# Reading a nanobody interface with a cupin domain

The starting design is a nanobody that sits against a Cupin type-2 domain-containing protein, laying its CDR3 loop across the target's strands and neighbouring loops.

Target sequence: MEIMKEKLSDAIKIQEKSIVSRQIIKKPSGNITLFAFDKDESLTEHTSPYEALVQIVKGRMTVTIGGNTFQVEEGEIILLPPNIPHGLVALEQTVMLLTMIK

Starting nanobody: QVQLQESGGGLVQPGGSLRLSCAASGFTFSDYYMSWVRQAPGEGREWVSGISAGGDNTDYADSVKGRFTIARDNVKNTLYLLMDSLKSDDTAVYYCAKALGRLESSSLDWLDSWGQGTQVTVSS

Modelled complex:
Amino acid sequence: MEIMKEKLSDAIKIQEKSIVSRQIIKKPSGNITLFAFDKDESLTEHTSPYEALVQIVKGRMTVTIGGNTFQVEEGEIILLPPNIPHGLVALEQTVMLLTMIK
Amino acid sequence: QVQLQESGGGLVQPGGSLRLSCAASGFTFSDYYMSWVRQAPGEGREWVSGISAGGDNTDYADSVKGRFTIARDNVKNTLYLLMDSLKSDDTAVYYCAKALGRLESSSLDWLDSWGQGTQVTVSS
Repeated sequence: MEIMKEKLSDAIKIQEKSIVSRQIIKKPSGNITLFAFDKDESLTEHTSPYEALVQIVKGRMTVTIGGNTFQVEEGEIILLPPNIPHGLVALEQTVMLLTMIK
Repeated sequence: QVQLQESGGGLVQPGGSLRLSCAASGFTFSDYYMSWVRQAPGEGREWVSGISAGGDNTDYADSVKGRFTIARDNVKNTLYLLMDSLKSDDTAVYYCAKALGRLESSSLDWLDSWGQGTQVTVSS
């Protein structure tokens, strides 16, 4: 495993009209992935069998979980429970860190 | 209902070429990042290639770079994989897969719909 020290907001660049990702850690037991959303880009509603933690590094996001809607801002986290439908929409250019435990 | 149907597989000799197609329906094809994924006998699934919703960004696994070309036709709602210089290691079932929106990723974790696959067999 390589030693890594980076400012998270600099570790990934926003790409126009897209969502890009950078996988920080990938293991059978889980992964940690950095995402950069252009404004208004979304991950459409879906389910996952795995618990995931979303941490907003920069920006603002609307997260829908089981029909309930939350705004999640810089410095905040939200937990995505397994097997509950969820979707995410960037309200501005947003960088988020996602930790998935499998 | 999302439907993805692959075609164009077959038996080919090493060094040969094939063109795979995937017909998409039941969703707005032009809004989604699309990928090809393959599974060799007795092995796990391997991401092969992906293409942005608009078609202007492409990405490839190291094992296929320079030999495979991904393309899409957003008018015909069709995804393609042009495979050149085929090797025995390319033998697999090839699947067309839809991402979550415009997310550009080589991770299988972010693919939510799959086709039934088309068999590609490379043997002398």

On the binder, Leu100 rests against target Leu43 and His46, Leu103 against target Ile19, Phe35 and Leu43, and Trp110 against target Phe35, Leu98 and Met100. Polar contacts accompany this packing. Binder Arg102 forms a salt bridge with target Glu41, binder Glu104 hydrogen-bonds to target Gln15 and the Ile19 backbone, and binder Asp109 pairs with target Asn31 and Lys102.

Every structure here is predicted, and each verdict on binding is computed from those models, not measured. Numbering runs sequentially along each chain, without an antibody scheme. Each mutant is compared with the template, the best design so far, which changes only where stated.

## Glu104 to Lys

Problem: What does reversing the charge at this CDR3 position do?

Solution: Predicted stability is about the same, and the template stays. Lysine keeps the backbone hydrogen bond to target Ile19, loses the bond to Gln15 and leans on Val20, while binder Trp110 gains contact with target Thr33. The negative charge appears dispensable.

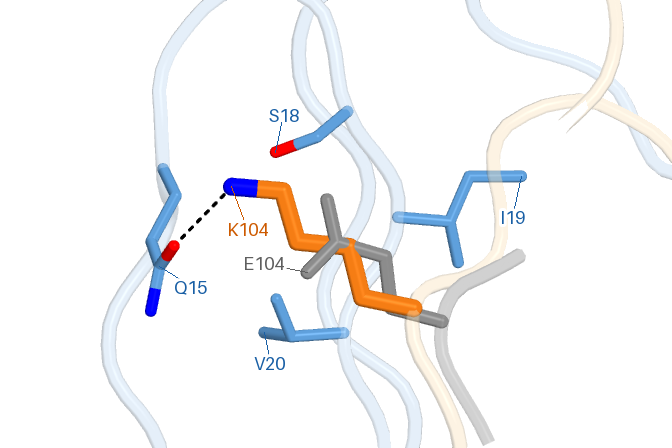
Glu104 to Lys, with the old side chain gray, the new one orange, and target Gln15, Ser18, Ile19 and Val20 blue. Each close-up shows one of several predicted models, with close polar atoms joined by dashes; the discussion ignores those that don't recur across predictions.

## Tyr33 to Ser

Problem: What follows when a CDR1 aromatic ring gives way to a small polar side chain?

Solution: The predicted gain is large, and this mutant becomes the template. Neither residue makes steady contact with the target, but CDR3 changes its hold. Binder Leu100 gains backbone hydrogen bonding to target Thr44, and binder Arg102 to target Ile19, while Glu104 loses its bond to target Gln15. Removing the ring may let CDR3 settle into a better position for backbone pairing.

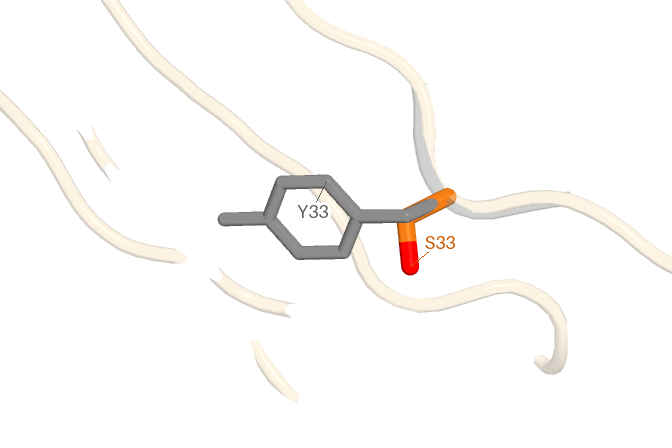
Tyr33 to Ser, with no target residue near enough to draw.

## Leu100 to Val

Problem: How does a shorter hydrophobic residue fare at this CDR3 position?

Solution: It is predicted to destabilize the complex greatly. Valine keeps leucine's contacts with target Leu43, Thr44 and His46, and binder Trp110 also reaches Leu43. However, binder Arg102 and Ser105 lose their hydrogen bonds to target Ile19 and Ser21, respectively. Valine branches close to the backbone, which may disturb the loop farther along.

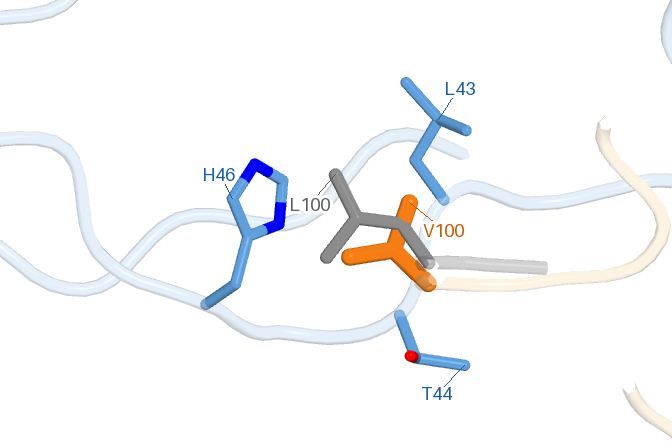
Leu100 to Val beside target Leu43, Thr44 and His46.

## Trp110 to Phe

Problem: What is the effect of a smaller aromatic side chain in CDR3?

Solution: A large predicted loss results. Tryptophan covers target Phe35, Leu98 and Met100, whereas phenylalanine meets Thr33, Phe35 and Leu98, and the binder shifts. The smaller ring probably cannot span this hydrophobic strand surface from the original position.

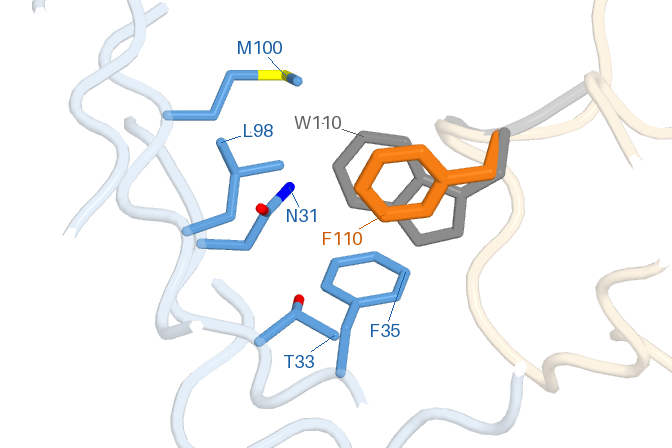
Trp110 to Phe with target Asn31, Thr33, Phe35, Leu98 and Met100.

## Leu103 to Phe

Problem: What happens when this CDR3 leucine becomes aromatic?

Solution: The mutation is predicted to destabilize the complex severely. Leucine fits against target Ile19, Phe35 and Leu43, but the mutant cannot be placed reliably. A broad, rigid ring may be too bulky for that space.

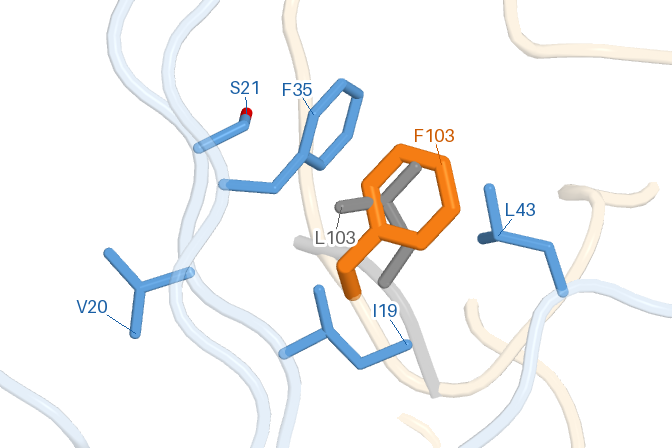
Leu103 to Phe among target Ile19, Val20, Ser21, Phe35 and Leu43.

## Ala99 to Met

Problem: How does a longer side chain near the start of CDR3 affect the complex?

Solution: It brings a large predicted loss. Alanine has no steady target contact, yet methionine leaves the binding arrangement uncertain. Direct contacts do not explain this, though the extra bulk might disrupt the loop's own packing.

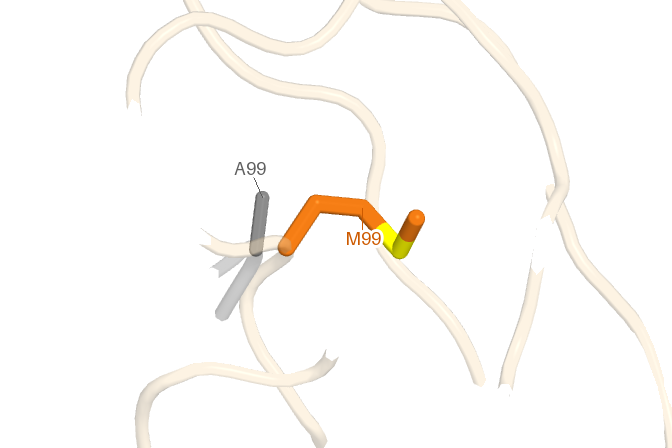
Ala99 to Met, with no target residue within drawing range.

## Trp110 to Thr

Problem: What comes of exchanging the CDR3 tryptophan for a small, polar residue?

Solution: This is a predicted loss. Packing against target Phe35, Leu98 and Met100 dwindles to a glancing contact with Phe35. Both replacements suggest that tryptophan's breadth matters, although size alone does not explain why phenylalanine costs more than threonine.

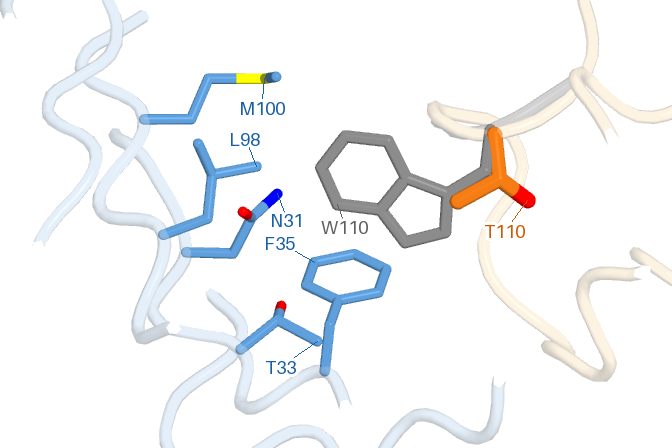
Trp110 to Thr facing target Asn31, Thr33, Phe35, Leu98 and Met100.

## Tyr32 to Asn

Problem: What happens when this CDR1 ring becomes a short amide?

Solution: The predicted loss is large. Tyrosine only brushes target Thr44, and asparagine makes no lasting contact. Binder Leu100 also loses its packing on target Leu43 and its backbone bonding to Thr44, though binder Glu104 regains target Gln15. Tyr32 may therefore brace the start of CDR3.

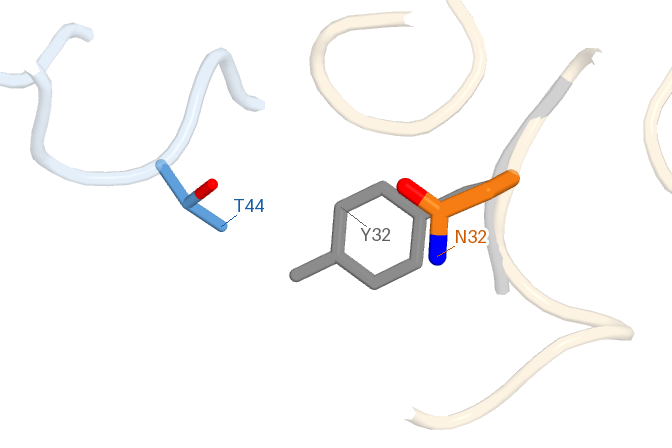
Tyr32 to Asn near target Thr44.

## Gly101 to Leu

Problem: What does adding a side chain to this CDR3 glycine do?

Solution: It is predicted to destabilize the complex sharply. Glycine grazes target Ser42, while the leucine mutant has no dependable placement. The loop may need glycine's backbone freedom, or may pass too close to the target to fit leucine.

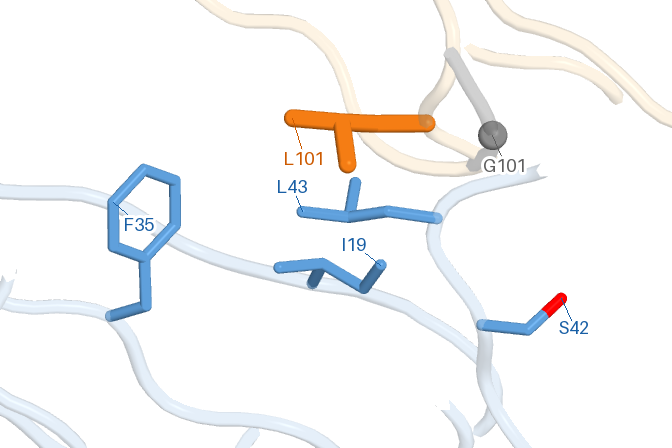
Gly101 to Leu, overlaid on the template's pose, with target Ile19, Phe35, Ser42 and Leu43.

## Glu104 to Leu

Problem: How does a hydrophobic residue compare with the acid at this CDR3 position?

Solution: Leucine is predicted to stabilize the complex and joins Ser33 in the template. The backbone bond from this position to target Ile19 fades to a light touch. Binder Leu103 trades target Leu43 for Val20, and binder Ser105 loses its bond to target Ser21. These contacts do not clearly explain the gain. Since lysine changes little, the benefit may come from leucine's nonpolar shape more than from removing the acid.

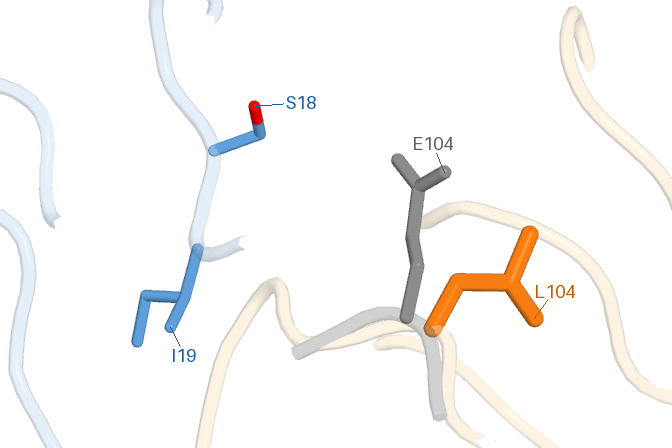
Glu104 to Leu beside target Ser18 and Ile19.

## Leu103 to Phe, beside Leu104

Problem: With leucine now next door in CDR3, how does phenylalanine fare?

Solution: Again there is a large predicted loss. Binder Leu103 now lies against target Ile19, Val20 and Phe35, and the ring leaves no trustworthy arrangement. The same result in both templates suggests a poor fit at the site itself.

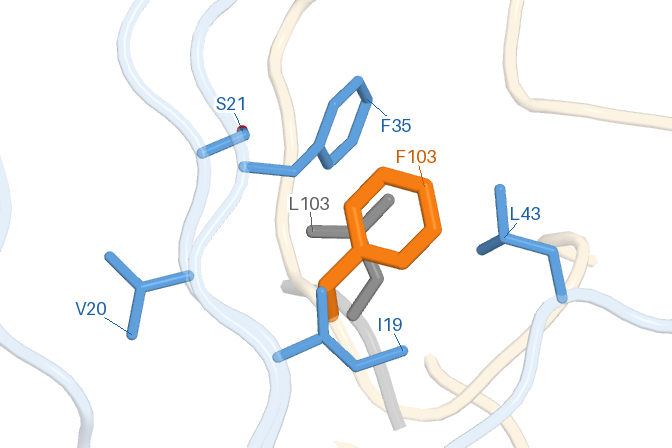
Leu103 to Phe with target Ile19, Val20, Ser21, Phe35 and Leu43.

## Ser107 to Asn

Problem: What follows when a CDR3 hydroxyl gives way to an amide?

Solution: The mutant shows a predicted gain and becomes the template. Serine scarcely reaches target Gln23, whereas asparagine forms a hydrogen bond with it. The amide extends farther and can donate or accept hydrogen bonds, which probably suits the glutamine opposite.

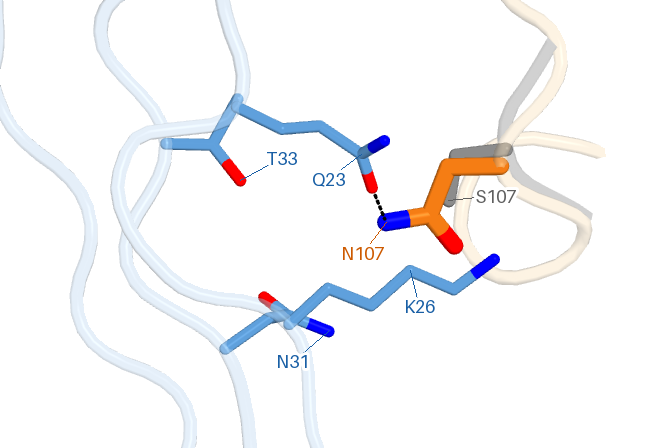
Ser107 to Asn near target Gln23, Lys26, Asn31 and Thr33.

## Ser105 to His

Problem: What follows when another CDR3 serine gives way to a polar ring?

Solution: Histidine is predicted to destabilize the complex greatly. Serine sits lightly against target Ser21, and the mutant's position on the target is unresolved. There may be room only for a small residue beside this strand.

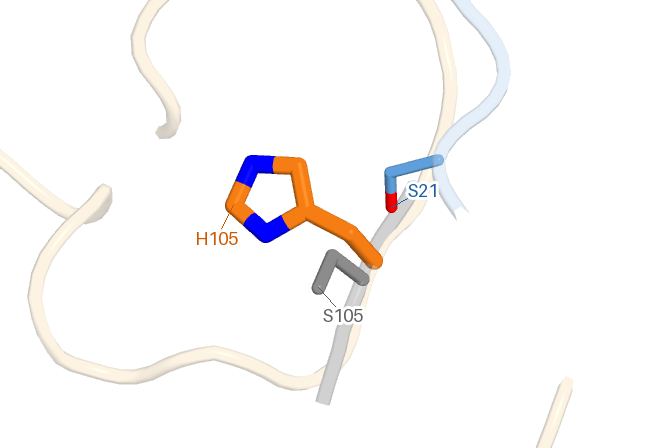
Ser105 to His, overlaid on the template's pose, with target Ser21.

## Leu100 to Ser

Problem: How does the complex respond if this CDR3 leucine becomes small and polar?

Solution: It suffers a large predicted loss. Leucine packs against target Leu43 and His46 while its backbone pairs with Thr44, and with serine no reliable pose emerges. Taken with valine, this suggests that leucine's length and nonpolar shape help seat the loop.

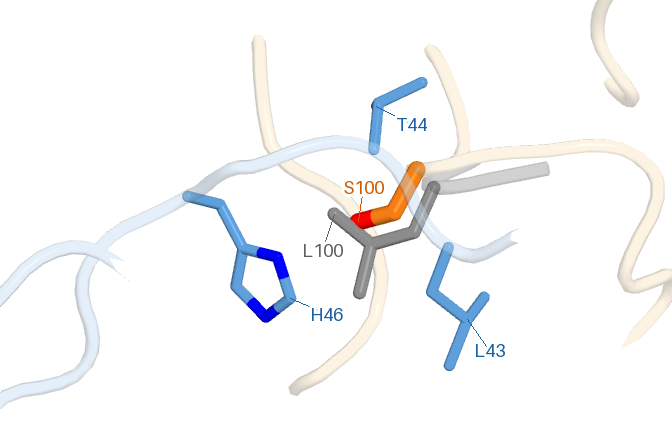
Leu100 to Ser facing target Leu43, Thr44 and His46.

## Leu103 to Gln

Problem: What does a polar residue of similar size do at this CDR3 position?

Solution: Glutamine causes a large predicted loss. Leucine contacts target Ile19, Val20, Ser21 and Phe35, while the mutant finds no convincing placement. Burying an amide on this mostly nonpolar patch is probably costly. With phenylalanine also disfavored, both shape and hydrophobicity seem to matter.

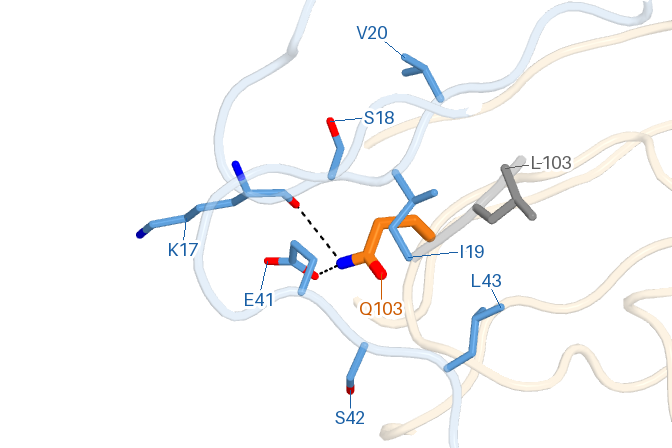
Leu103 to Gln with target residues including Ile19, Val20, Glu41 and Leu43.

## Asp109 to Glu

Problem: What happens when a CDR3 acid lengthens but keeps its charge?

Solution: The mutation is predicted to destabilize the complex strongly. Both acids hydrogen-bond to target Asn31 and form a salt bridge with target Lys102, but binder Trp110 loses contact with target Thr33. Accommodating the longer acid may nudge the tryptophan, although this small change hardly accounts for so large a loss.

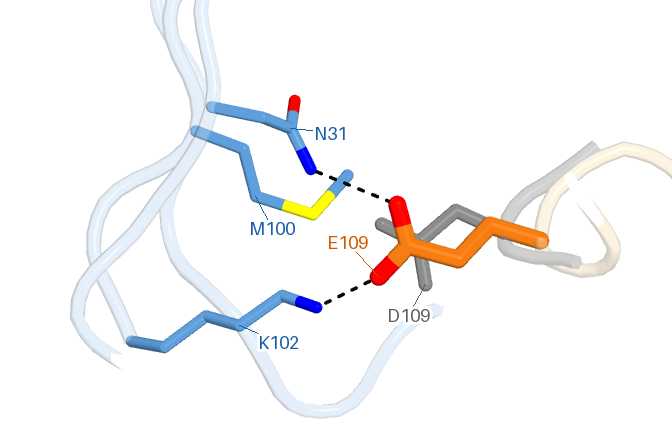
Asp109 to Glu beside target Asn31, Met100 and Lys102.

## Asp112 to Arg

Problem: What does a charge reversal near the end of CDR3 do?

Solution: A large predicted loss follows. Aspartate makes only marginal contact with target His46, yet the arginine mutant cannot be positioned with confidence. Its bulk or charge might upset the base of the loop, but the contacts leave the cause open.

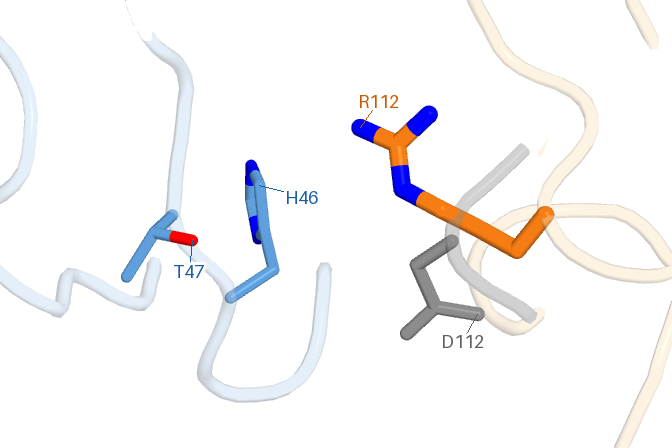
Asp112 to Arg near target His46 and Thr47.

## Ser33 to Asp

Problem: How does a negative charge fare at this CDR1 position?

Solution: Predicted stability is essentially unchanged, so the template keeps serine. Neither residue steadily contacts the target, although binder Leu103 loses its packing on target Ser21. This fits the idea that position 33 benefits mainly from being smaller than tyrosine.

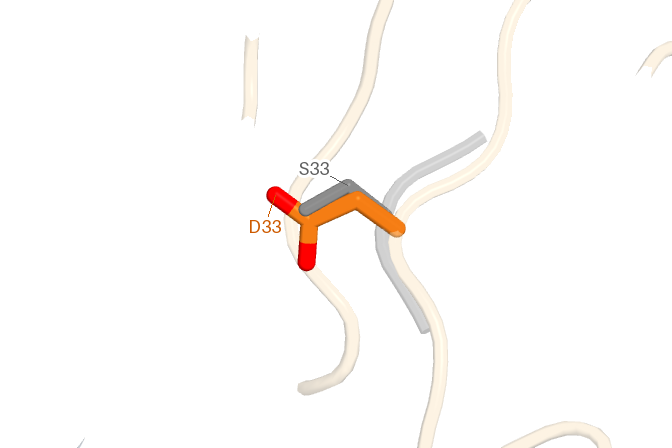
Ser33 to Asp, with no target residue close enough to show.

## The final design and what the target wants

The best design carries Tyr33 to Ser, Glu104 to Leu and Ser107 to Asn. It shows a large predicted gain over the start, and its interface is modelled with confidence.

Final nanobody: QVQLQESGGGLVQPGGSLRLSCAASGFTFSDYSMSWVRQAPGEGREWVSGISAGGDNTDYADSVKGRFTIARDNVKNTLYLLMDSLKSDDTAVYYCAKALGRLLSSNLDWLDSWGQGTQVTVSS

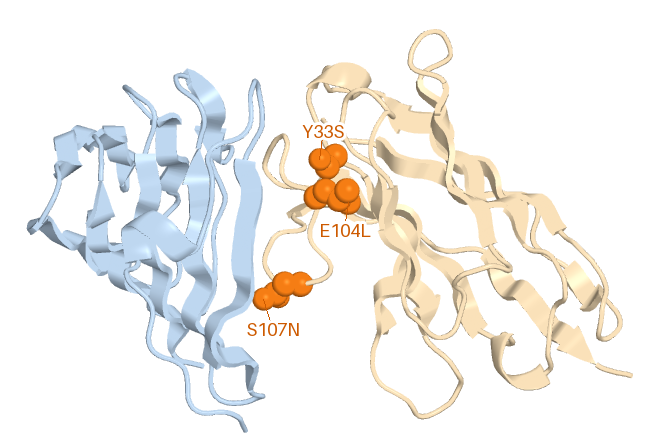
The final complex, with the target pale blue, the binder pale orange and the side chains that differ from the start as orange spheres.

The predictions favor a CDR3 with closely fitted hydrophobic side chains. Binder Leu100 covers target Leu43 and His46, binder Leu103 meets target Ile19, Val20, Ser21 and Phe35, and binder Trp110 spans target Thr33, Phe35, Leu98 and Met100. Every replacement tried at these positions is a predicted loss, even the conservative ones.

Around this core, the models favor an amide at binder position 107 for target Gln23 and a short acid at 109 for target Asn31 and Lys102. The backbones of binder Leu100 and Arg102 pair with target Thr44 and Ile19, respectively. Arg102 also keeps its salt bridge to target Glu41, though no mutant tests it.

Binder residues with little direct contact matter too. The predictions favor a small residue at 33, tyrosine at 32, leucine at 104 and aspartate over arginine at 112, and they argue against bulky replacements for Ala99, Gly101 and Ser105.